The starting design is a nanobody directed at an orotidine 5'-phosphate decarboxylase (HUMPS family) from Oenococcus oeni.

Target: MKLQAAIDRRSLQETIELAKKLDPIIDIVEIGTSAIKDFGFAALKNLKSEFHHAEILFDIKTNDEGDYEFKSGYKAGADILTVMGAMDLSTLKKTYQVSQDFHRDMFIDLMAMK

Starting design: EVQLQESGGGLVQAGGSLRLSCAASGSTRNIIQMGWYRQAPGKQREVVAVIYGHSYTRYVDSVKGRFTISRDNAKNTVYLQMNSLKPEDTAVYYCNVFLNGDGLRYEWGKGTLVTVSS

Modelled complex:
């Protein structure tokens, strides 16, 4: 079982500092959806290079533009990106293909799926 | 192409434990993500736990610390260990997979009933 913790709704500096503190302690550091929207990939792209243990999950909850968003997120250093589960598979197909191309992980967020 | 067989449901007293199993057969190399959903009487179906690969997991808040999802890739089986069961855990539990067989799709089990008596 991997230990995971989410960081959201903090300043950029607090987010980076807390992520670095969690890196040696837990297996997955999640950067929450609000943090991603607040800061963007440009502000977060160097964070992974400072990690020594944990994987980074960016909880981007992609619902559209899956090709672009997943490419951007993986290039910004994400090990895992999230996509909204849906009965319409168009976004899931795009995000899956990008995850395979980058040899990185995707996680299908099922909370809203009925 | 993939068939799901659930087992392990039943009647249990509050505070007890159950272990659900979902055996996948067929083209199991194509399974991307596995999980458990539940549906209580009169309620919408909700996610309980999801596993990606061997180890990436997510749980609904109400079961964190009590339920553990795991996967045995050699047997293509996903498990849900349910401890400290409560009457509100009473539901039909469904196994779900996301897979790339003849295209990307979801597959669902038929469900197994869990009843937790107070």
């Amino acid at each position: 079982m991997k230990l995971q913790a989410a960081i959201d709704r903090r300043s950029l500096q607090e987010t980076i500092e807390l992520a670095k503190k969690l890196d040696p302690i837990i297996d997955i550091v999640e950067i929450g959806t609000s943090a991603i929207k607040d800061f963007g990939f440009a502000a977060l792209k160097n964070l992974k290079s400072e990690f020594h243990h944990a994987e980074i999950l960016f909880d981007i909850k992609t619902n559209d533009e899956g090709d672009y968003e997943f490419k951007s997120g993986y290039k910004a250093g994400a090990d895992i990106l999230t996509v909204m589960g849906a009965m319409d598979l168009s976004t899931l197909k795009k995000t899956y293909q990008v995850s395979q191309d980058f040899h990185r992980d995707m996680f299908i967020d099922l909370m809203a799926m009925k | 192409e993939v068939q799901l067989q659930e087992s392990g449901g039943g009647l249990v007293q509050a505070g007890g434990s159950l272990r659900l199993s979902c055996a996948a057969s067929g083209s199991t190399r194509n399974i991307i993500q596995m999980g458990w959903y539940r549906q209580a009487p009169g309620k919408q179906r909700e996610v309980v736990a999801v596993i990606y690969g061997h180890s990436y997991t997510r749980y609904v808040d109400s079961v964190k610390g009590r339920f553990t999802i795991s996967r045995d890739n050699a047997k293509n089986t996903v498990y849900l260990q349910m401890n400290s069961l409560k009457p509100e855990d009473t539901a039909v539990y469904y196994c779900n997979v996301f897979l790339n067989g003849d295209g990307l799709r979801y597959e669902w089990g038929k469900g197994t009933l869990v009843t937790v008596s107070s």

Numbering runs sequentially along each chain. The binder's CDR2 lies across target strands around F107, while CDR1 meets target Y96 and I108. CDR3 covers the target helix bearing L89, L92, K93 and Y96, and the framework reaches target L110, M111 and K114. Every replacement below is in the binder. Nothing here is measured: all structures and outcomes are computed.

## Mutant 1

V50 in CDR2 touches target F107 and L110. Y106 in CDR3 hydrogen-bonds to the target's A86 backbone and meets L89, L92 and M113. What does V50I + Y106F do?

Prediction: The effect is neutral, and the start remains the running best. I50 keeps only target F107, while F106, lacking the hydroxyl, rests on L92 and L110. The lost hydrogen bond may matter little.

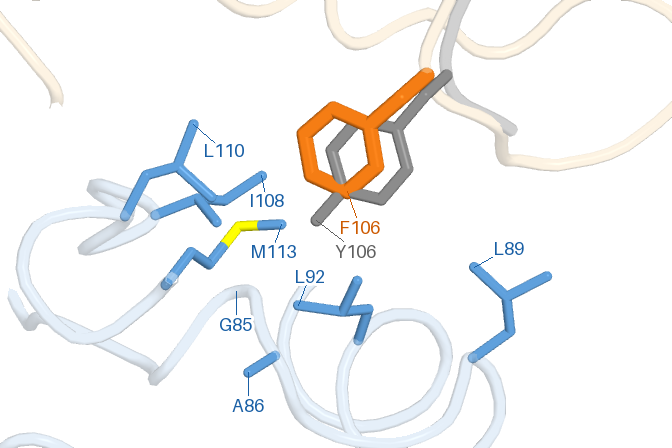
Y106F near target A86, L89, L92 and L110, with the old side chain gray, the new one orange and the target blue. Each close-up shows one of several predicted models, with close polar atoms joined by dashes; some don't hold up in repeat predictions, and the text doesn't count them.

## Mutant 2

Y56 in CDR2 lies against target K2, I28, E55 and I80, hydrogen-bonding to E55. L104 in CDR3 touches target K93 and Y96. How does Y56N + L104M fare?

Prediction: It ranks better and becomes the running best. The pose shifts: N56 hydrogen-bonds to target K2 and D105 and touches F107, while M104 adds L92. Binder F98, Y106 and W108 now reach target L110. A compact amide probably suits its charged neighbours, and flexible methionine the helix, but their contributions cannot be separated.

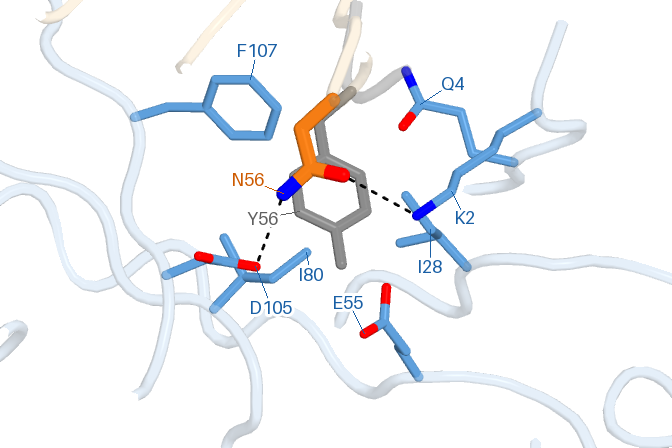
Y56N among target K2, E55, D105 and F107.

## Mutant 3

I32 in CDR1 leans on target Y96, which N100 in CDR3 only grazes. What follows from I32V + N100F?

Prediction: The effect is strongly negative, and the model cannot place the binder reliably. The contacts do not explain why.

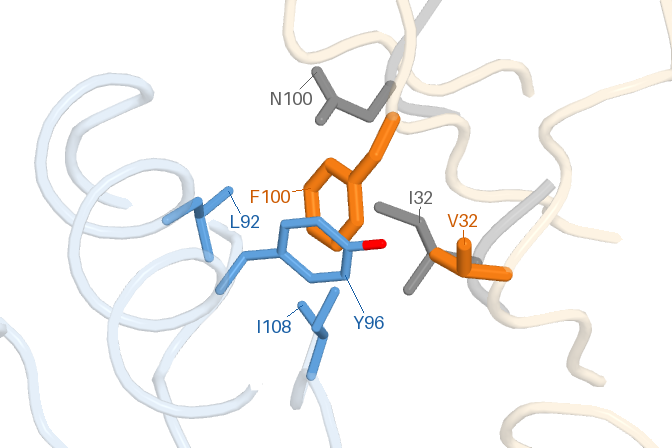
I32V + N100F near target L92, Y96 and I108.

## Mutant 4

Neither H54 in CDR2 nor D102 in CDR3 holds a lasting contact with the target. Does H54K + D102G matter?

Prediction: The ranking is essentially unchanged, so neither replacement is kept. Both new residues also stay clear of the target, which probably explains the indifference to charge.

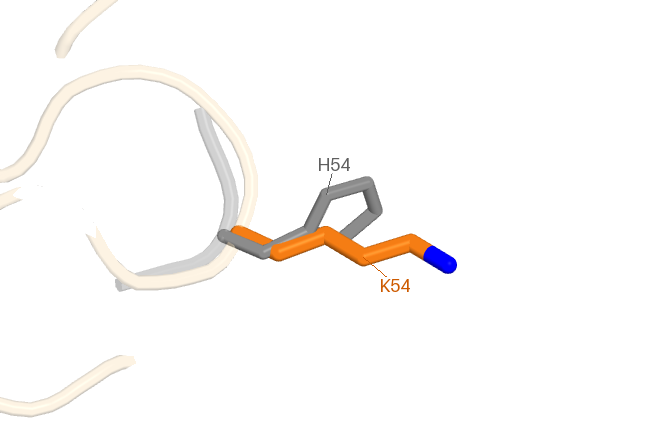
H54K, with no target residue close enough to draw.

## Mutant 5

Binder I32 rests on target Y96, and N100 brushes it. What about I32D + N100D?

Prediction: This mutant ranks far worse, with no dependable pose. Carboxylates are costly to shield from water and plausibly make poor partners for an aromatic face.

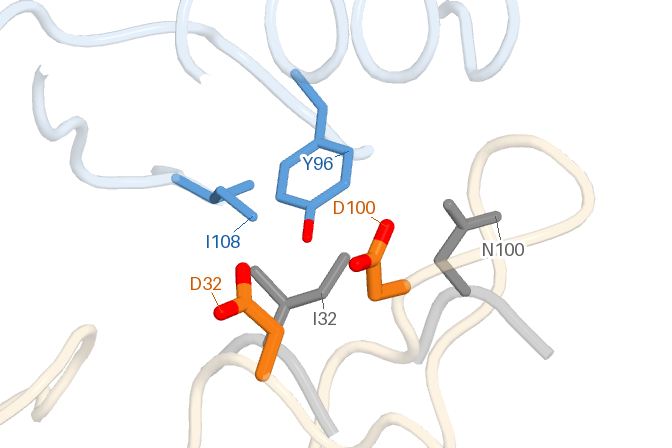
I32D + N100D laid onto the earlier design's pose, beside target Y96 and I108.

## Mutant 6

T57 in CDR2 lightly touches target Q4 and F107. F98 in CDR3 sits against target L92, I108 and L110. How does T57S + F98L rank?

Prediction: It ranks far worse, and its placement is uncertain. Leucine may fill this hydrophobic patch less well than a ring, though T57S could contribute.

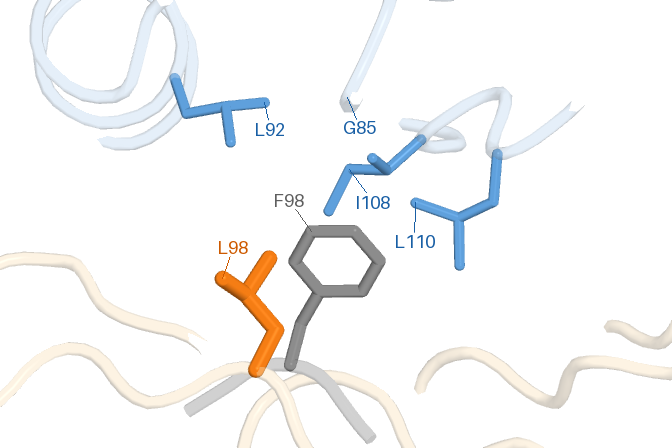
F98L near target L92, I108 and L110.

## Mutant 7

In CDR2, Y52 covers target D105, M106 and F107, N56 hydrogen-bonds to K2 and D105, and Y59 skims M1 and Q4. In CDR3, Y106 meets target A86, L89 and L110. What does Y52L + N56R + Y59V + Y106Q do?

Prediction: The effect is strongly negative, and no convincing complex emerges. Arginine might be repelled by target K2, and glutamine offers the leucines little, but no single replacement can be blamed.

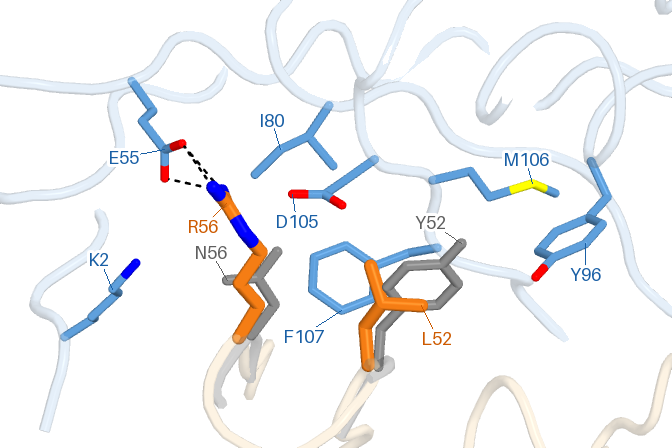
N56R + Y52L near target K2, D105, M106 and F107.

## Mutant 8

Binder Y52 lies over target D105, M106 and F107, while H54 has no regular partner. How does Y52S + H54K compare?

Prediction: It ranks level with the running best and is not kept. S52 hydrogen-bonds to target D105 and still touches F107, and K54 reaches R104 and D105. Binder R58 loses its salt bridge to target D109, so gains and losses may cancel.

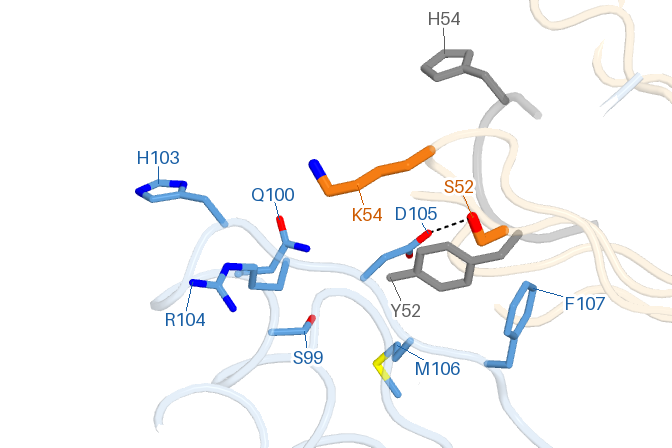
Y52S + H54K beside target R104, D105 and F107.

## Mutant 9

In CDR1, I32 touches target Y96, and Q33 lies along target I108, hydrogen-bonding to its backbone. What comes of I32T + Q33V?

Prediction: The mutant ranks far worse and has no trustworthy pose. Valine's side chain cannot make that hydrogen bond, and threonine brings polarity to the aromatic contact. Either could be responsible.

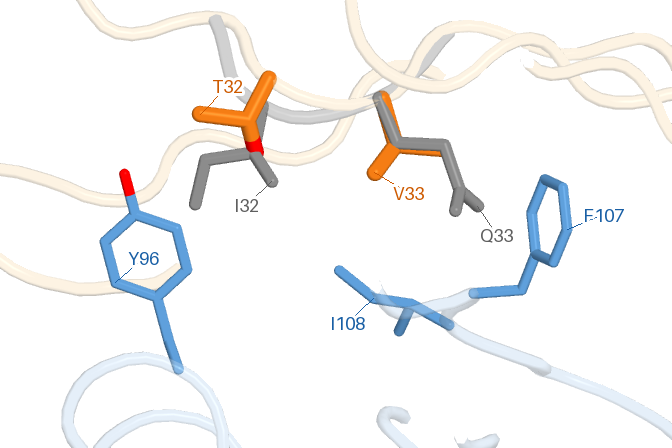
Q33V + I32T laid onto the earlier design's pose, near target Y96 and I108.

## Mutant 10

Binder Q33 bonds to the target's I108 backbone, and N96 in CDR3 touches target L110. What is the effect of Q33Y + N96I?

Prediction: It is strongly negative, leaving the binder's position unresolved. This second setback involving Q33 suggests that its slender amide matters, although N96I is never tested separately.

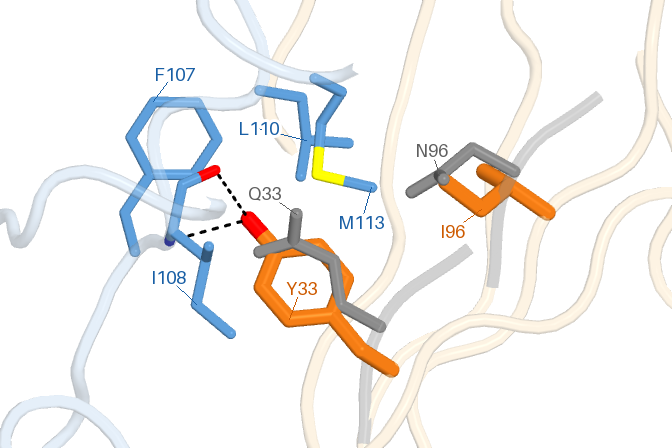
Q33Y + N96I near target I108, L110 and M113.

## Mutant 11

Binder T57 grazes target Q4 and F107, and F98 contacts L92, I108 and L110. How does T57S + F98N fare?

Prediction: Far worse than the running best, it yields no reliable pose. A small amide probably covers the nonpolar patch poorly, but T57S again clouds the interpretation.

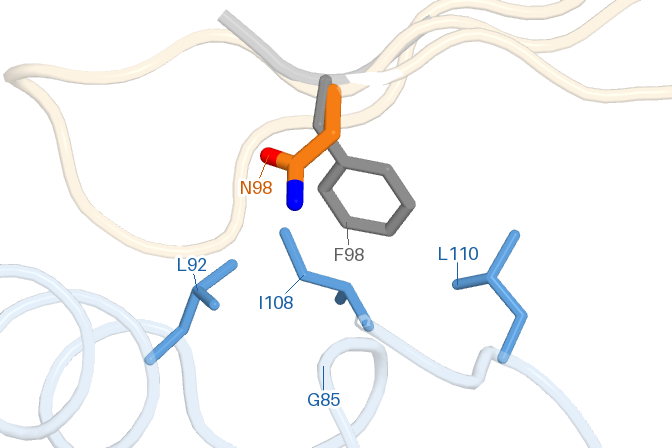
F98N laid onto the earlier design's pose, near target L92, I108 and L110.

## Mutant 12

Binder Y52 touches target D105, M106 and F107, while F98 lies against L92, I108 and L110. Where does Y52I + F98M rank?

Prediction: It ranks far worse, without a credible placement. F98 is now implicated with T57 intact, hinting that hydrophobicity alone cannot replace its ring. Isoleucine beside the target's charged D105 may also hurt.

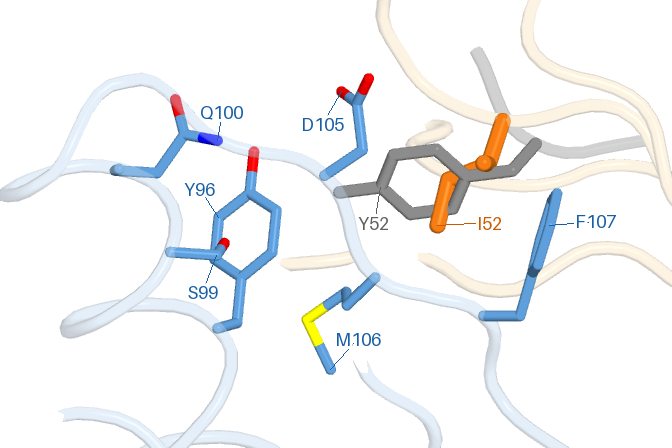
Y52I beside target D105, M106 and F107.

## Mutant 13

Binder N56 hydrogen-bonds to target K2 and D105. R58 in CDR2 forms salt bridges with target E30, D59 and D109, despite nearby K61. Both touch F107. What does N56G + R58N do?

Prediction: The effect is negative. The pose shifts, G56 loses steady contact, and N58 retains only target F107. Binder H54 and S55 pick up hydrogen bonds to target D105 and K2, apparently too little to offset the lost polar interactions.

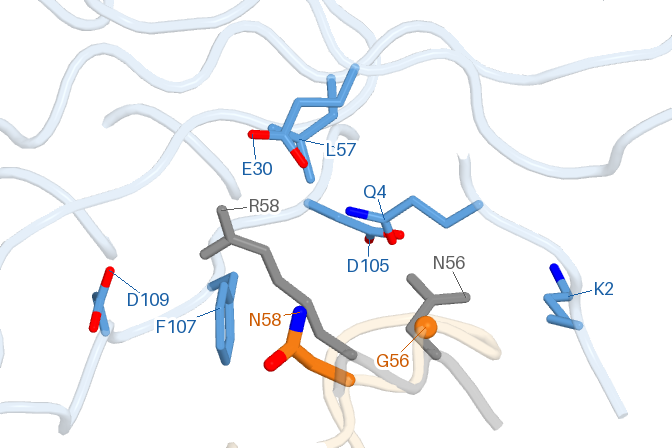
R58N + N56G near target K2, E30, D105 and D109.

## Mutant 14

Binder Y52 rests on target D105, M106 and F107, and T57 brushes Q4 and F107. What happens with Y52R + T57V?

Prediction: The ranking is far worse and the pose unreliable. Arginine could in principle pair with target D105, so simple charge matching does not explain this. Its length, or losing the T57 hydroxyl, might.

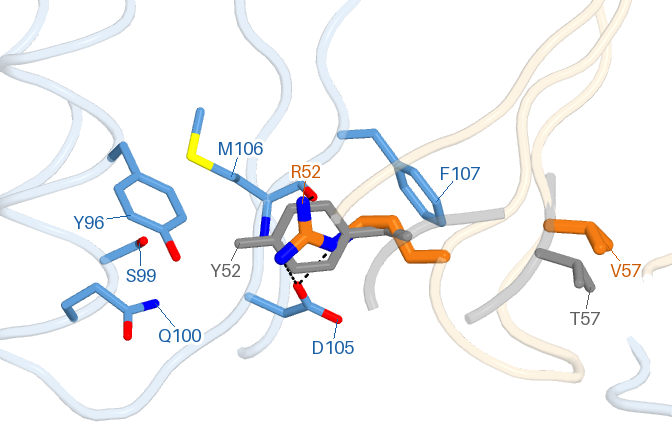
Y52R + T57V, with target D105, M106 and F107.

## Mutant 15

R29 in CDR1 has no persistent target contact, and binder Y52 covers target D105, M106 and F107. How does R29G + Y52S fare?

Prediction: The effect is positive, making this the running best. S52 hydrogen-bonds to target D105 and touches F107. Binder H54 gains target D105 and N56 gains I80, though R58 loses D109. Serine may let CDR2 settle closer. However, Y52S was neutral alongside H54K, so keeping histidine could matter, as could G29, which still makes no steady contact.

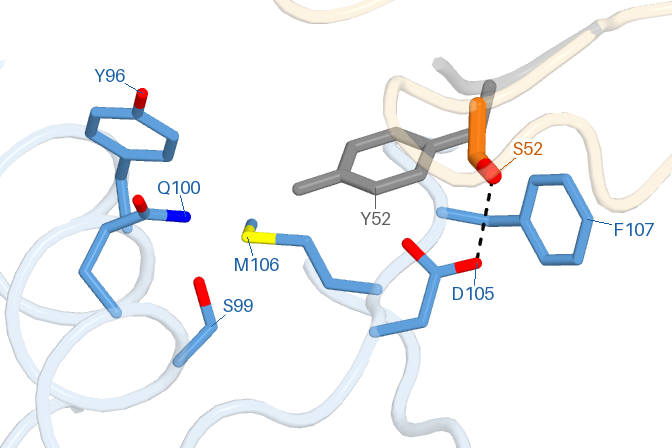
Y52S beside target D105, M106 and F107.

## Mutant 16

Binder I32 and N100 now both rest on target Y96, while D102 and G103 in CDR3 have no lasting contacts. What does I32V + N100F + D102G + G103E do?

Prediction: It ranks better and becomes the running best. V32 keeps target Y96, and F100 lies against K93 and Y96. The G102 backbone hydrogen-bonds to target K93, which E103 only brushes. Since I32V + N100F ranked far worse in mutant 3, context evidently matters: the altered CDR3 loop or the inherited R29G + Y52S may accommodate the ring.

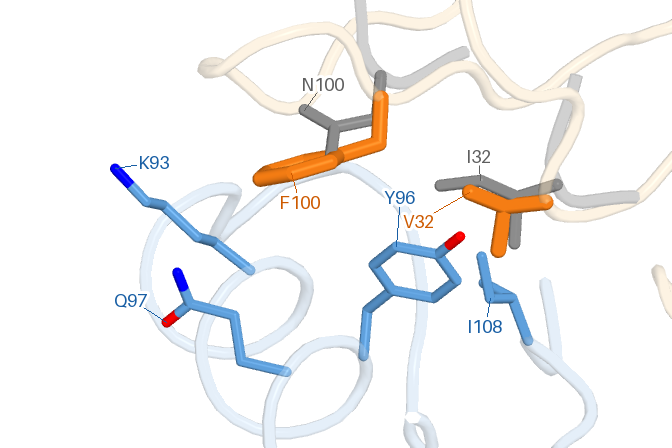
N100F + I32V near target K93, Y96 and Q97.

## The resulting design

Mutant 16 is the overall best. It carries R29G + I32V + Y52S + Y56N + N100F + D102G + G103E + L104M and ranks far better than the start, with a confidently modelled interface.

Final design: EVQLQESGGGLVQAGGSLRLSCAASGSTGNIVQMGWYRQAPGKQREVVAVISGHSNTRYVDSVKGRFTISRDNAKNTVYLQMNSLKPEDTAVYYCNVFLFGGEMRYEWGKGTLVTVSS

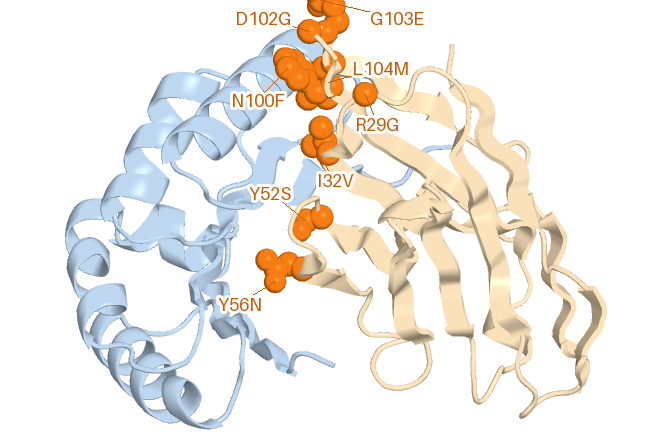
The whole final complex, with the target pale blue, the binder pale orange and side chains that differ from the start as orange spheres.

## What this target wants

The predictions favor nonpolar cover for the target's helix and neighbouring patch: binder F98 against L92, I108 and L110, and V32, F100 and M104 around Y96. Binder Y106 covers target L89, and framework Y37 and W108 meet L110. The ring at binder position 100 is favored only in the final context.

Around target F107, they favor precise polar partners. Small binder residues S52 and N56 hydrogen-bond to target D105, with N56 also reaching K2. Binder Q33 bonds to the target's I108 backbone, the T57 backbone bonds to Q4, and positively charged R58 pairs with E30 and D59.

They disfavor replacing binder Q33, T57 or F98, putting aspartates beside target Y96, using leucine, isoleucine or arginine at binder position 52, and removing N56 and R58 together. All these replacements came in combinations, so each warning is an inference.